Student: The target is an ABM domain-containing protein from the fungal family Marasmiaceae, and the binder is a nanobody, numbered sequentially rather than by an antibody scheme.
The target sequence is MATLPETIKYVKGKFILIATVTAKEGKADELQKHLAAVREVANSSQEPGTLTYRTARGFGEESNKFVVVEEYENPAVLAHHASSAQYLALKESGVAAEISIALFDEFQ
The starting design is EVQLVESGGGLVQPGGSLRLSCTTSTSDFSELFFGWYRQAPGKQRELVASIGPSGSTSYADSMKGRFTISRDNARNTVFLEMNNLTTEDTAVYYCNALEIKEGLDVDKYWGQGTQVTVSS

Predicted starting complex, target first:
Amino acid sequence: MATLPETIKYVKGKFILIATVTAKEGKADELQKHLAAVREVANSSQEPGTLTYRTARGFGEESNKFVVVEEYENPAVLAHHASSAQYLALKESGVAAEISIALFDEFQ
Amino acid sequence: EVQLVESGGGLVQPGGSLRLSCTTSTSDFSELFFGWYRQAPGKQRELVASIGPSGSTSYADSMKGRFTISRDNARNTVFLEMNNLTTEDTAVYYCNALEIKEGLDVDKYWGQGTQVTVSS
Repeated sequence: MATLPETIKYVKGKFILIATVTAKEGKADELQKHLAAVREVANSSQEPGTLTYRTARGFGEESNKFVVVEEYENPAVLAHHASSAQYLALKESGVAAEISIALFDEFQ
Repeated sequence: EVQLVESGGGLVQPGGSLRLSCTTSTSDFSELFFGWYRQAPGKQRELVASIGPSGSTSYADSMKGRFTISRDNARNTVFLEMNNLTTEDTAVYYCNALEIKEGLDVDKYWGQGTQVTVSS
């Protein structure tokens, strides 16, 4: 279960969200399919303001681990993304054992 | 458990302006994310603008510069100010409230919609 960090209250504009997801035993391929579906909608015109959504899977013994690199124009866009049917289907699938979320302000 | 009531729709000439309002009775107003959506006949509902608890906003590209979303936490009201309207803006406009719970659970609440018609 992912916990939205309390630091969300300090976000005033654009932010980066890094999610690390660990699949349940034997569920990594299913998790990958769900993450790909979420990525597709996140990068579509249905989600204006989702600026970056990239998914990656670990190598070798870490092939049950995934990272999602996300960027949003503001927290309301994140809330919109989290309401998508594809995200809800991922959540309801129960394929993730552990989800970790951290928020970052991109510097130049 | 969140009730949303839209108002301010109506008939307006091209180039005109309207201000939509969305009022809620919940005590949690300041913690909610709000959005305005619209749906034209035969089209899918689309996000127009959104605003978070901190006041941060986002707009669909075609609305930037013409539409402004705002919130008044003291009056539990969200506004959509629409300027330079065209017939392409004709649609039912819906207020939407989102609650982000720990773990990114999102409860969706919808208003009844208010009709905006842009016609000469």
Where do they meet?

Tutor: Mainly along the target's helical stretch from P75 to K91 and nearby loops. The binder's CDR3 loop reaches target L4, A79 and Y87, its CDR2 lies by target E73 and N74, and its framework meets target P48 and H80. Every structure and outcome here is computed, so treat them as informed guesses rather than measurements.

Student: Binder V106 rests against target A82. I claim V106I binds about as well as the starting design. True or false?

Tutor: True, as predicted, so the start remains the working design. The isoleucine touches target L4 instead, while binder L104 loses target L78 and I101. A larger hydrophobic residue seems tolerated without net gain.

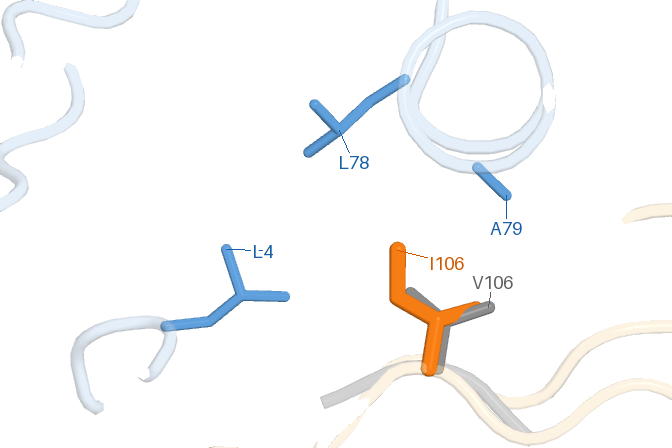
V106I near target L4, L78 and A79, with the old side chain gray, the new one orange and target residues blue. Dashes in these pictures mark polar contacts in a single prediction; some don't hold up in repeat predictions, and the text doesn't count them.

Student: Binder L98 touches target A79, and binder E102 touches target T3. Where does L98M/E102P stand?

Tutor: Far ahead in predicted binding, and it becomes the working design. M98 spans target A76 and A79, P102 meets target E6 and I8, and contacts shift in CDR2. Flexible methionine may fit the helix better, and proline may stiffen CDR3, but their contributions cannot be separated.

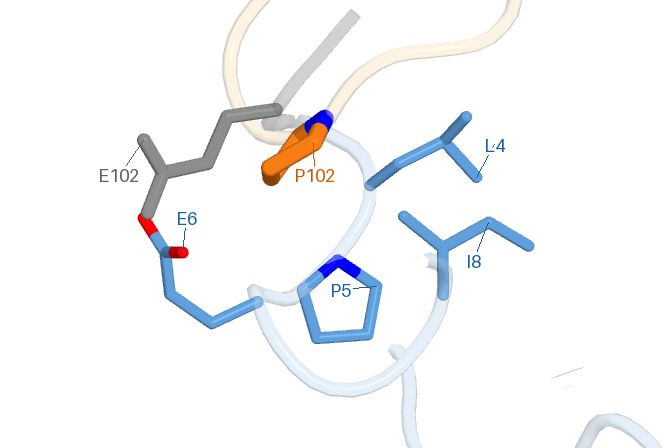
E102P with target L4, P5, E6 and I8.

Student: Binder G103 makes a backbone hydrogen bond with target L4. Does G103E make the binder less sticky?

Tutor: Yes, it is predicted to be less sticky. The glutamate only grazes target A2, T3 and L4, and the hydrogen bond disappears. Glycine probably permits a close approach that a side chain hinders.

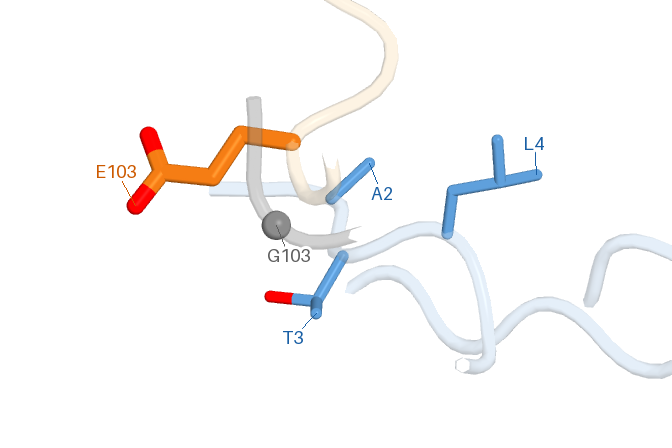
G103E beside target A2, T3 and L4.

Student: Binder K108 lies against target A79 and hydrogen-bonds to its backbone and to target S83. Is K108N neutral?

Tutor: No, the prediction is strongly detrimental. Asparagine merely brushes target S83. It can donate hydrogen bonds too, but probably lacks lysine's reach.

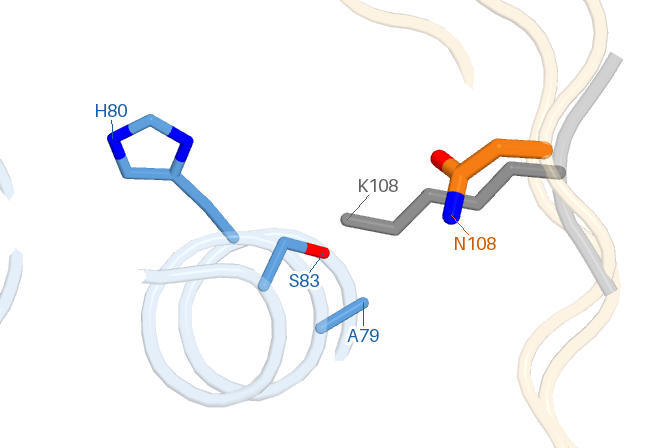
K108N with target A79, H80 and S83.

Student: Binder P53 has no stable contact with the target. Does P53S compromise binding?

Tutor: No, it is a predicted improvement and joins the working design. The serine has no stable contact either, but binder S56 gains a hydrogen bond to the target's K12 backbone. Binder I100 and L104 gain target L78 and L4 respectively, while P102 leaves target E6 and I8. Removing proline may let CDR2 settle differently.

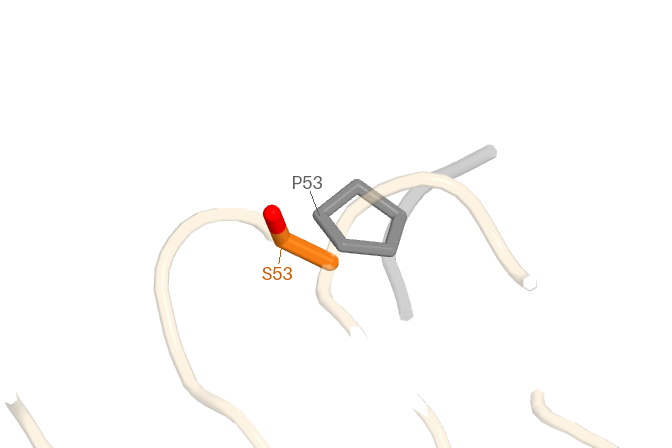
P53S, with no target residue close enough to draw.

Student: Binder S58 hydrogen-bonds to target E73, and binder L104 nestles among target L4, L78, A82 and Y87. How do you rate S58Q/L104Y?

Tutor: Very harmful, by the prediction. Q58 touches target P48, G49 and E73, with its hydrogen bond now going to the P48 backbone. Y104 leaves the hydrophobic patch and only skims target A2 and T3. Tyrosine may be too bulky there, though either replacement could contribute.

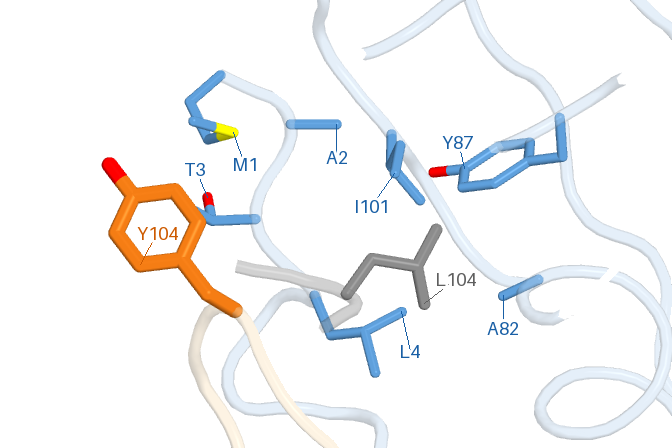
L104Y with target residues including L4, A82, Y87 and I101.

Student: Binder V106 now sits against target A79. I claim V106S binds about as well as the working design. True or false?

Tutor: False; it is predicted to bind far worse. Serine hardly reaches target A79. A small polar side chain is probably a poor partner for alanine's methyl group.

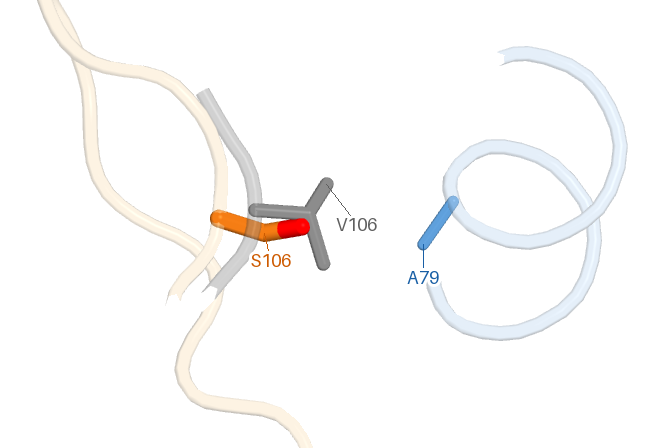
V106S beside target A79.

Student: Binder S54 touches target K12 and hydrogen-bonds to its backbone, while binder P102 only grazes target A2, T3 and L4. Where does S54P/P102M stand?

Tutor: Behind the working design in predicted binding. P54 still touches target K12 but cannot donate a hydrogen bond, and M102 barely meets target T3. The lost bond or altered loop shapes could be responsible.

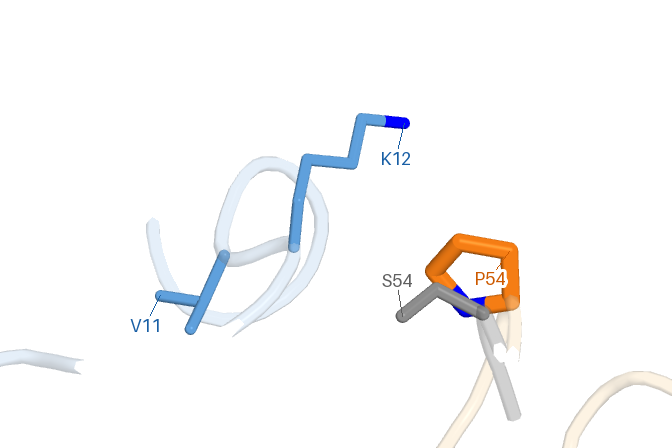
S54P with target V11 and K12.

Student: Back to binder V106, against target A79. Does V106T make the binder less sticky?

Tutor: Yes, much less, as modelled. Threonine scarcely touches target A79, and binder I100 and L104 both lose target L78. Threonine is nearly valine's shape, and isoleucine was tolerated earlier, so the position seems to need hydrophobic character more than an exact size.

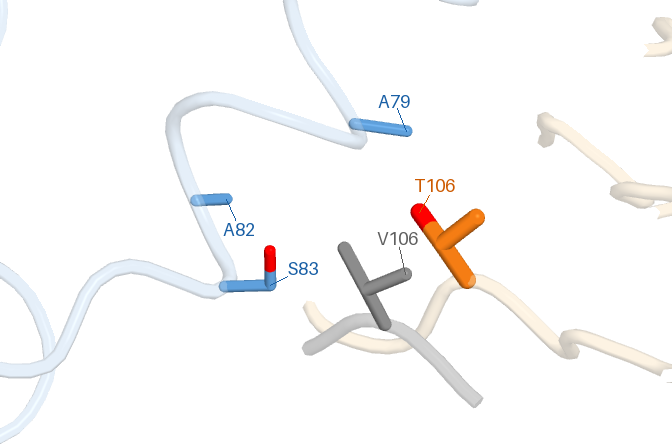
V106T with target A79, A82 and S83.

Student: Binder S56 hydrogen-bonds to the target's K12 backbone and, through its own backbone, to target N74. Binder S58 bonds to target E73. Is S56T/S58T neutral?

Tutor: No, it is predicted to be detrimental. T56 keeps the bond to target K12 but only rests against N74. T58 bonds to target E73 and N74 and touches P48 and V77. The contacts do not clearly explain the decline.

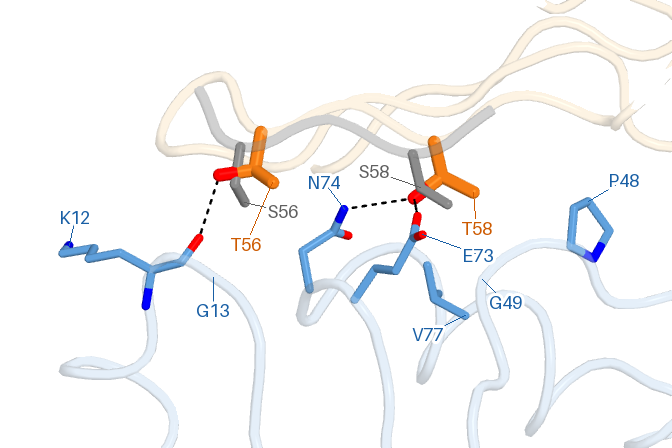
S56T/S58T with target residues including K12, P48, E73, N74 and V77.

Student: Binder T57 barely meets target N74, and binder D105 forms a salt bridge with target K91. Does T57N/D105E compromise binding?

Tutor: Yes, severely in the prediction. Yet N57 still brushes target N74 and E105 keeps the salt bridge, so the contacts offer no explanation. Conservative replacements need not be harmless.

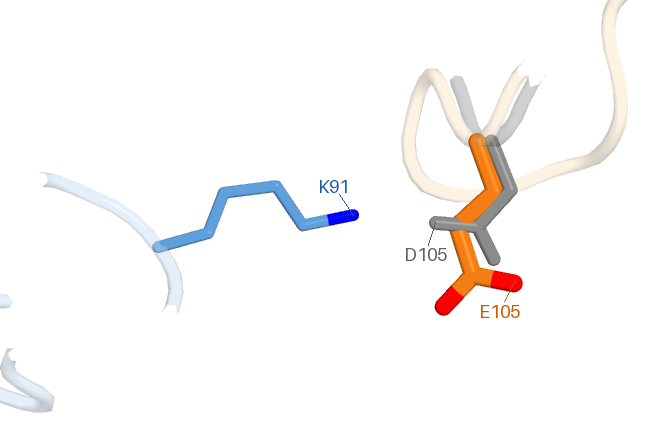
D105E with target K91.

Student: Binder F33 covers target P75 and A76, and binder P102 skims target A2, T3 and L4. How do you rate F33T/P102K?

Tutor: Harmful, going by the prediction. T33 keeps target A76 but loses P75, and K102 hardly touches target A2. Threonine may cover too little nonpolar surface, although losing the proline could also matter.

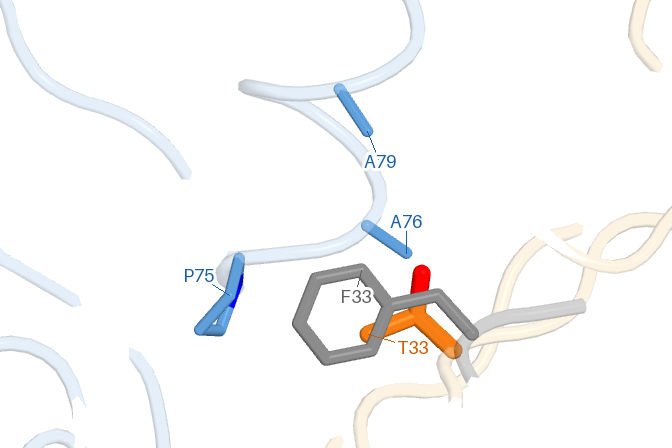
F33T with target P75, A76 and A79.

Student: Again binder F33 covers target P75 and A76, and binder T57 grazes target N74. I claim F33L/T57Q binds about as well as the working design. True or false?

Tutor: False; it is predicted to bind better, and both replacements are carried forward. L33 keeps both contacts, and Q57 still only grazes target N74. An aromatic ring seems unnecessary at 33, but the contacts do not reveal which replacement helps.

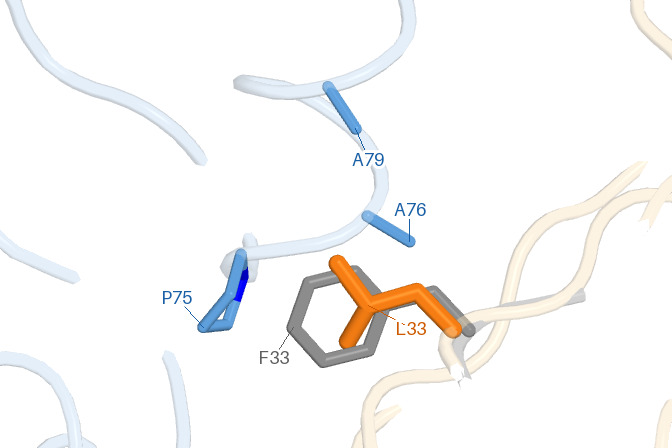
F33L with target P75, A76 and A79.

Student: Binder S56 bonds through its backbone to target N74, and binder L104 sits among target L4, L78, Y87 and I101. Where does S56L/L104D stand?

Tutor: Far behind in predicted binding. L56 keeps its bond and adds target G13, but D104 barely reaches target L4, and binder G103 and D105 lose their links to target K91. A charge is probably unwelcome in that hydrophobic patch, though its effect is not isolated.

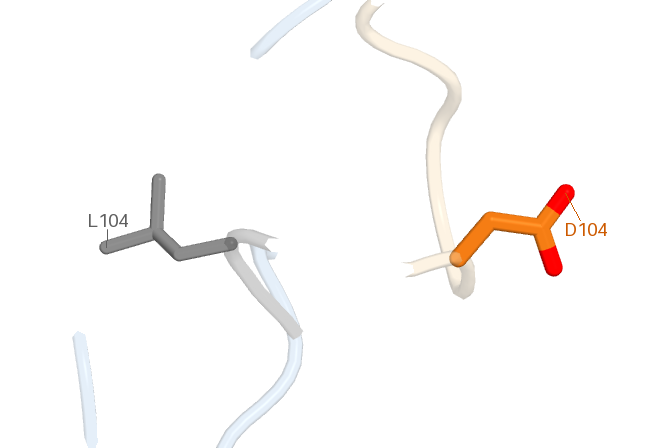
L104D, with no target residue close enough to draw.

Student: Binder I51 only brushes target N74 and A76. Does I51F make the binder less sticky?

Tutor: Yes, it is expected to be less sticky. Phenylalanine gains no contact, and binder S54 loses its hydrogen bond to the target's K12 backbone. The larger ring may disturb CDR2.

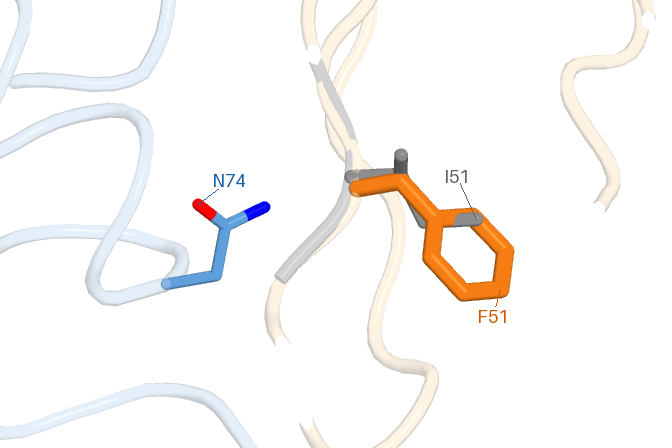
I51F near target N74.

Student: Binder S50 and I51 both graze target N74 and A76, and S50 also grazes target V77. Is S50N/I51N neutral?

Tutor: No, the predicted loss is large. N50 rests on target A76 and N51 barely touches it, while binder S56 loses its bond to target N74. Isoleucine at 51 may brace CDR2 in a way neither phenylalanine nor asparagine can, although N50 could share the blame.

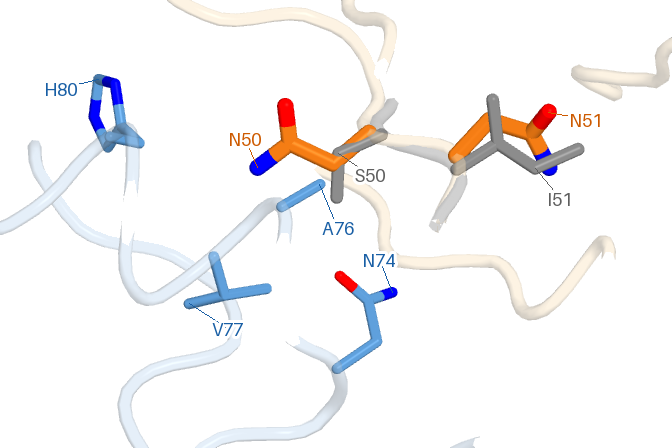
S50N/I51N with target N74, A76, V77 and H80.

Student: Binder L33 covers target P75 and A76, and binder M98 touches target A79. Does L33P/M98L compromise binding?

Tutor: Yes, in the prediction. Both new residues touch target A76, giving up P75 and A79, and binder L104 loses target L78. New CDR3 contacts with target L4 and S83 apparently do not make up for the thinner hydrophobic coverage.

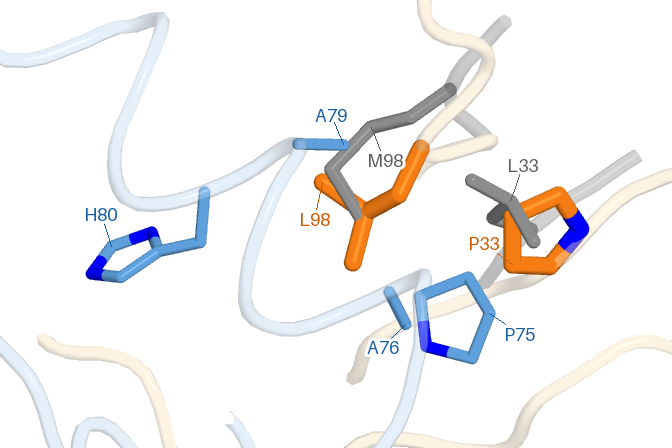
L33P/M98L with target P75, A76, A79 and H80.

Student: Which design is best overall?

Tutor: The one carrying F33L/P53S/T57Q/L98M/E102P. It is predicted to bind far better than the start, with a confidently modelled interface.
Its sequence is EVQLVESGGGLVQPGGSLRLSCTTSTSDFSELLFGWYRQAPGKQRELVASIGSSGSQSYADSMKGRFTISRDNARNTVFLEMNNLTTEDTAVYYCNAMEIKPGLDVDKYWGQGTQVTVSS

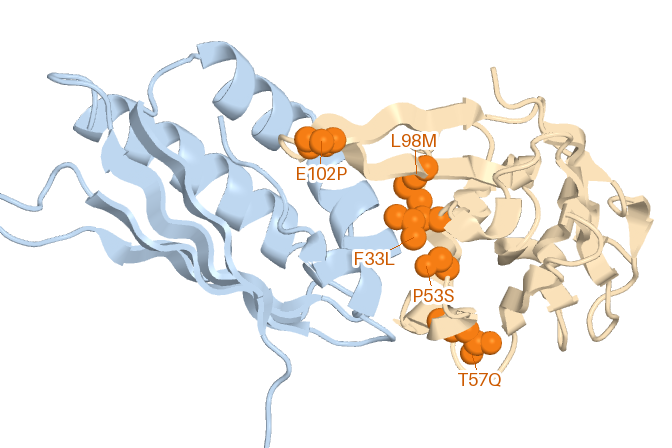
The final complex, with the target pale blue, the binder pale orange and side chains that differ from the start as orange spheres.

Student: So what does this target want from a binder?

Tutor: The predictions favor hydrophobic side chains along its helical face: binder L33 on target P75 and A76, M98 on A79, and valine or perhaps isoleucine at 106. Binder I100 and L104 share target L4 and L78, with L104 also reaching Y87 and I101. Binder Y37 and L47 meet target H80 in the final design, but were never varied.

Around that core, they favor a long lysine at binder 108 by target S83, aspartate at 105 facing target K91, and serines at 54, 56 and 58 for hydrogen bonds to target K12, N74 and E73. Binder I51, S53, G103 and possibly P102 seem to matter through loop shape.

They disfavor polar residues at binder 106, asparagine at 108, glutamate at 103 and phenylalanine at 51. Tyrosine or aspartate at 104 also looks best avoided, though that evidence comes only from paired replacements.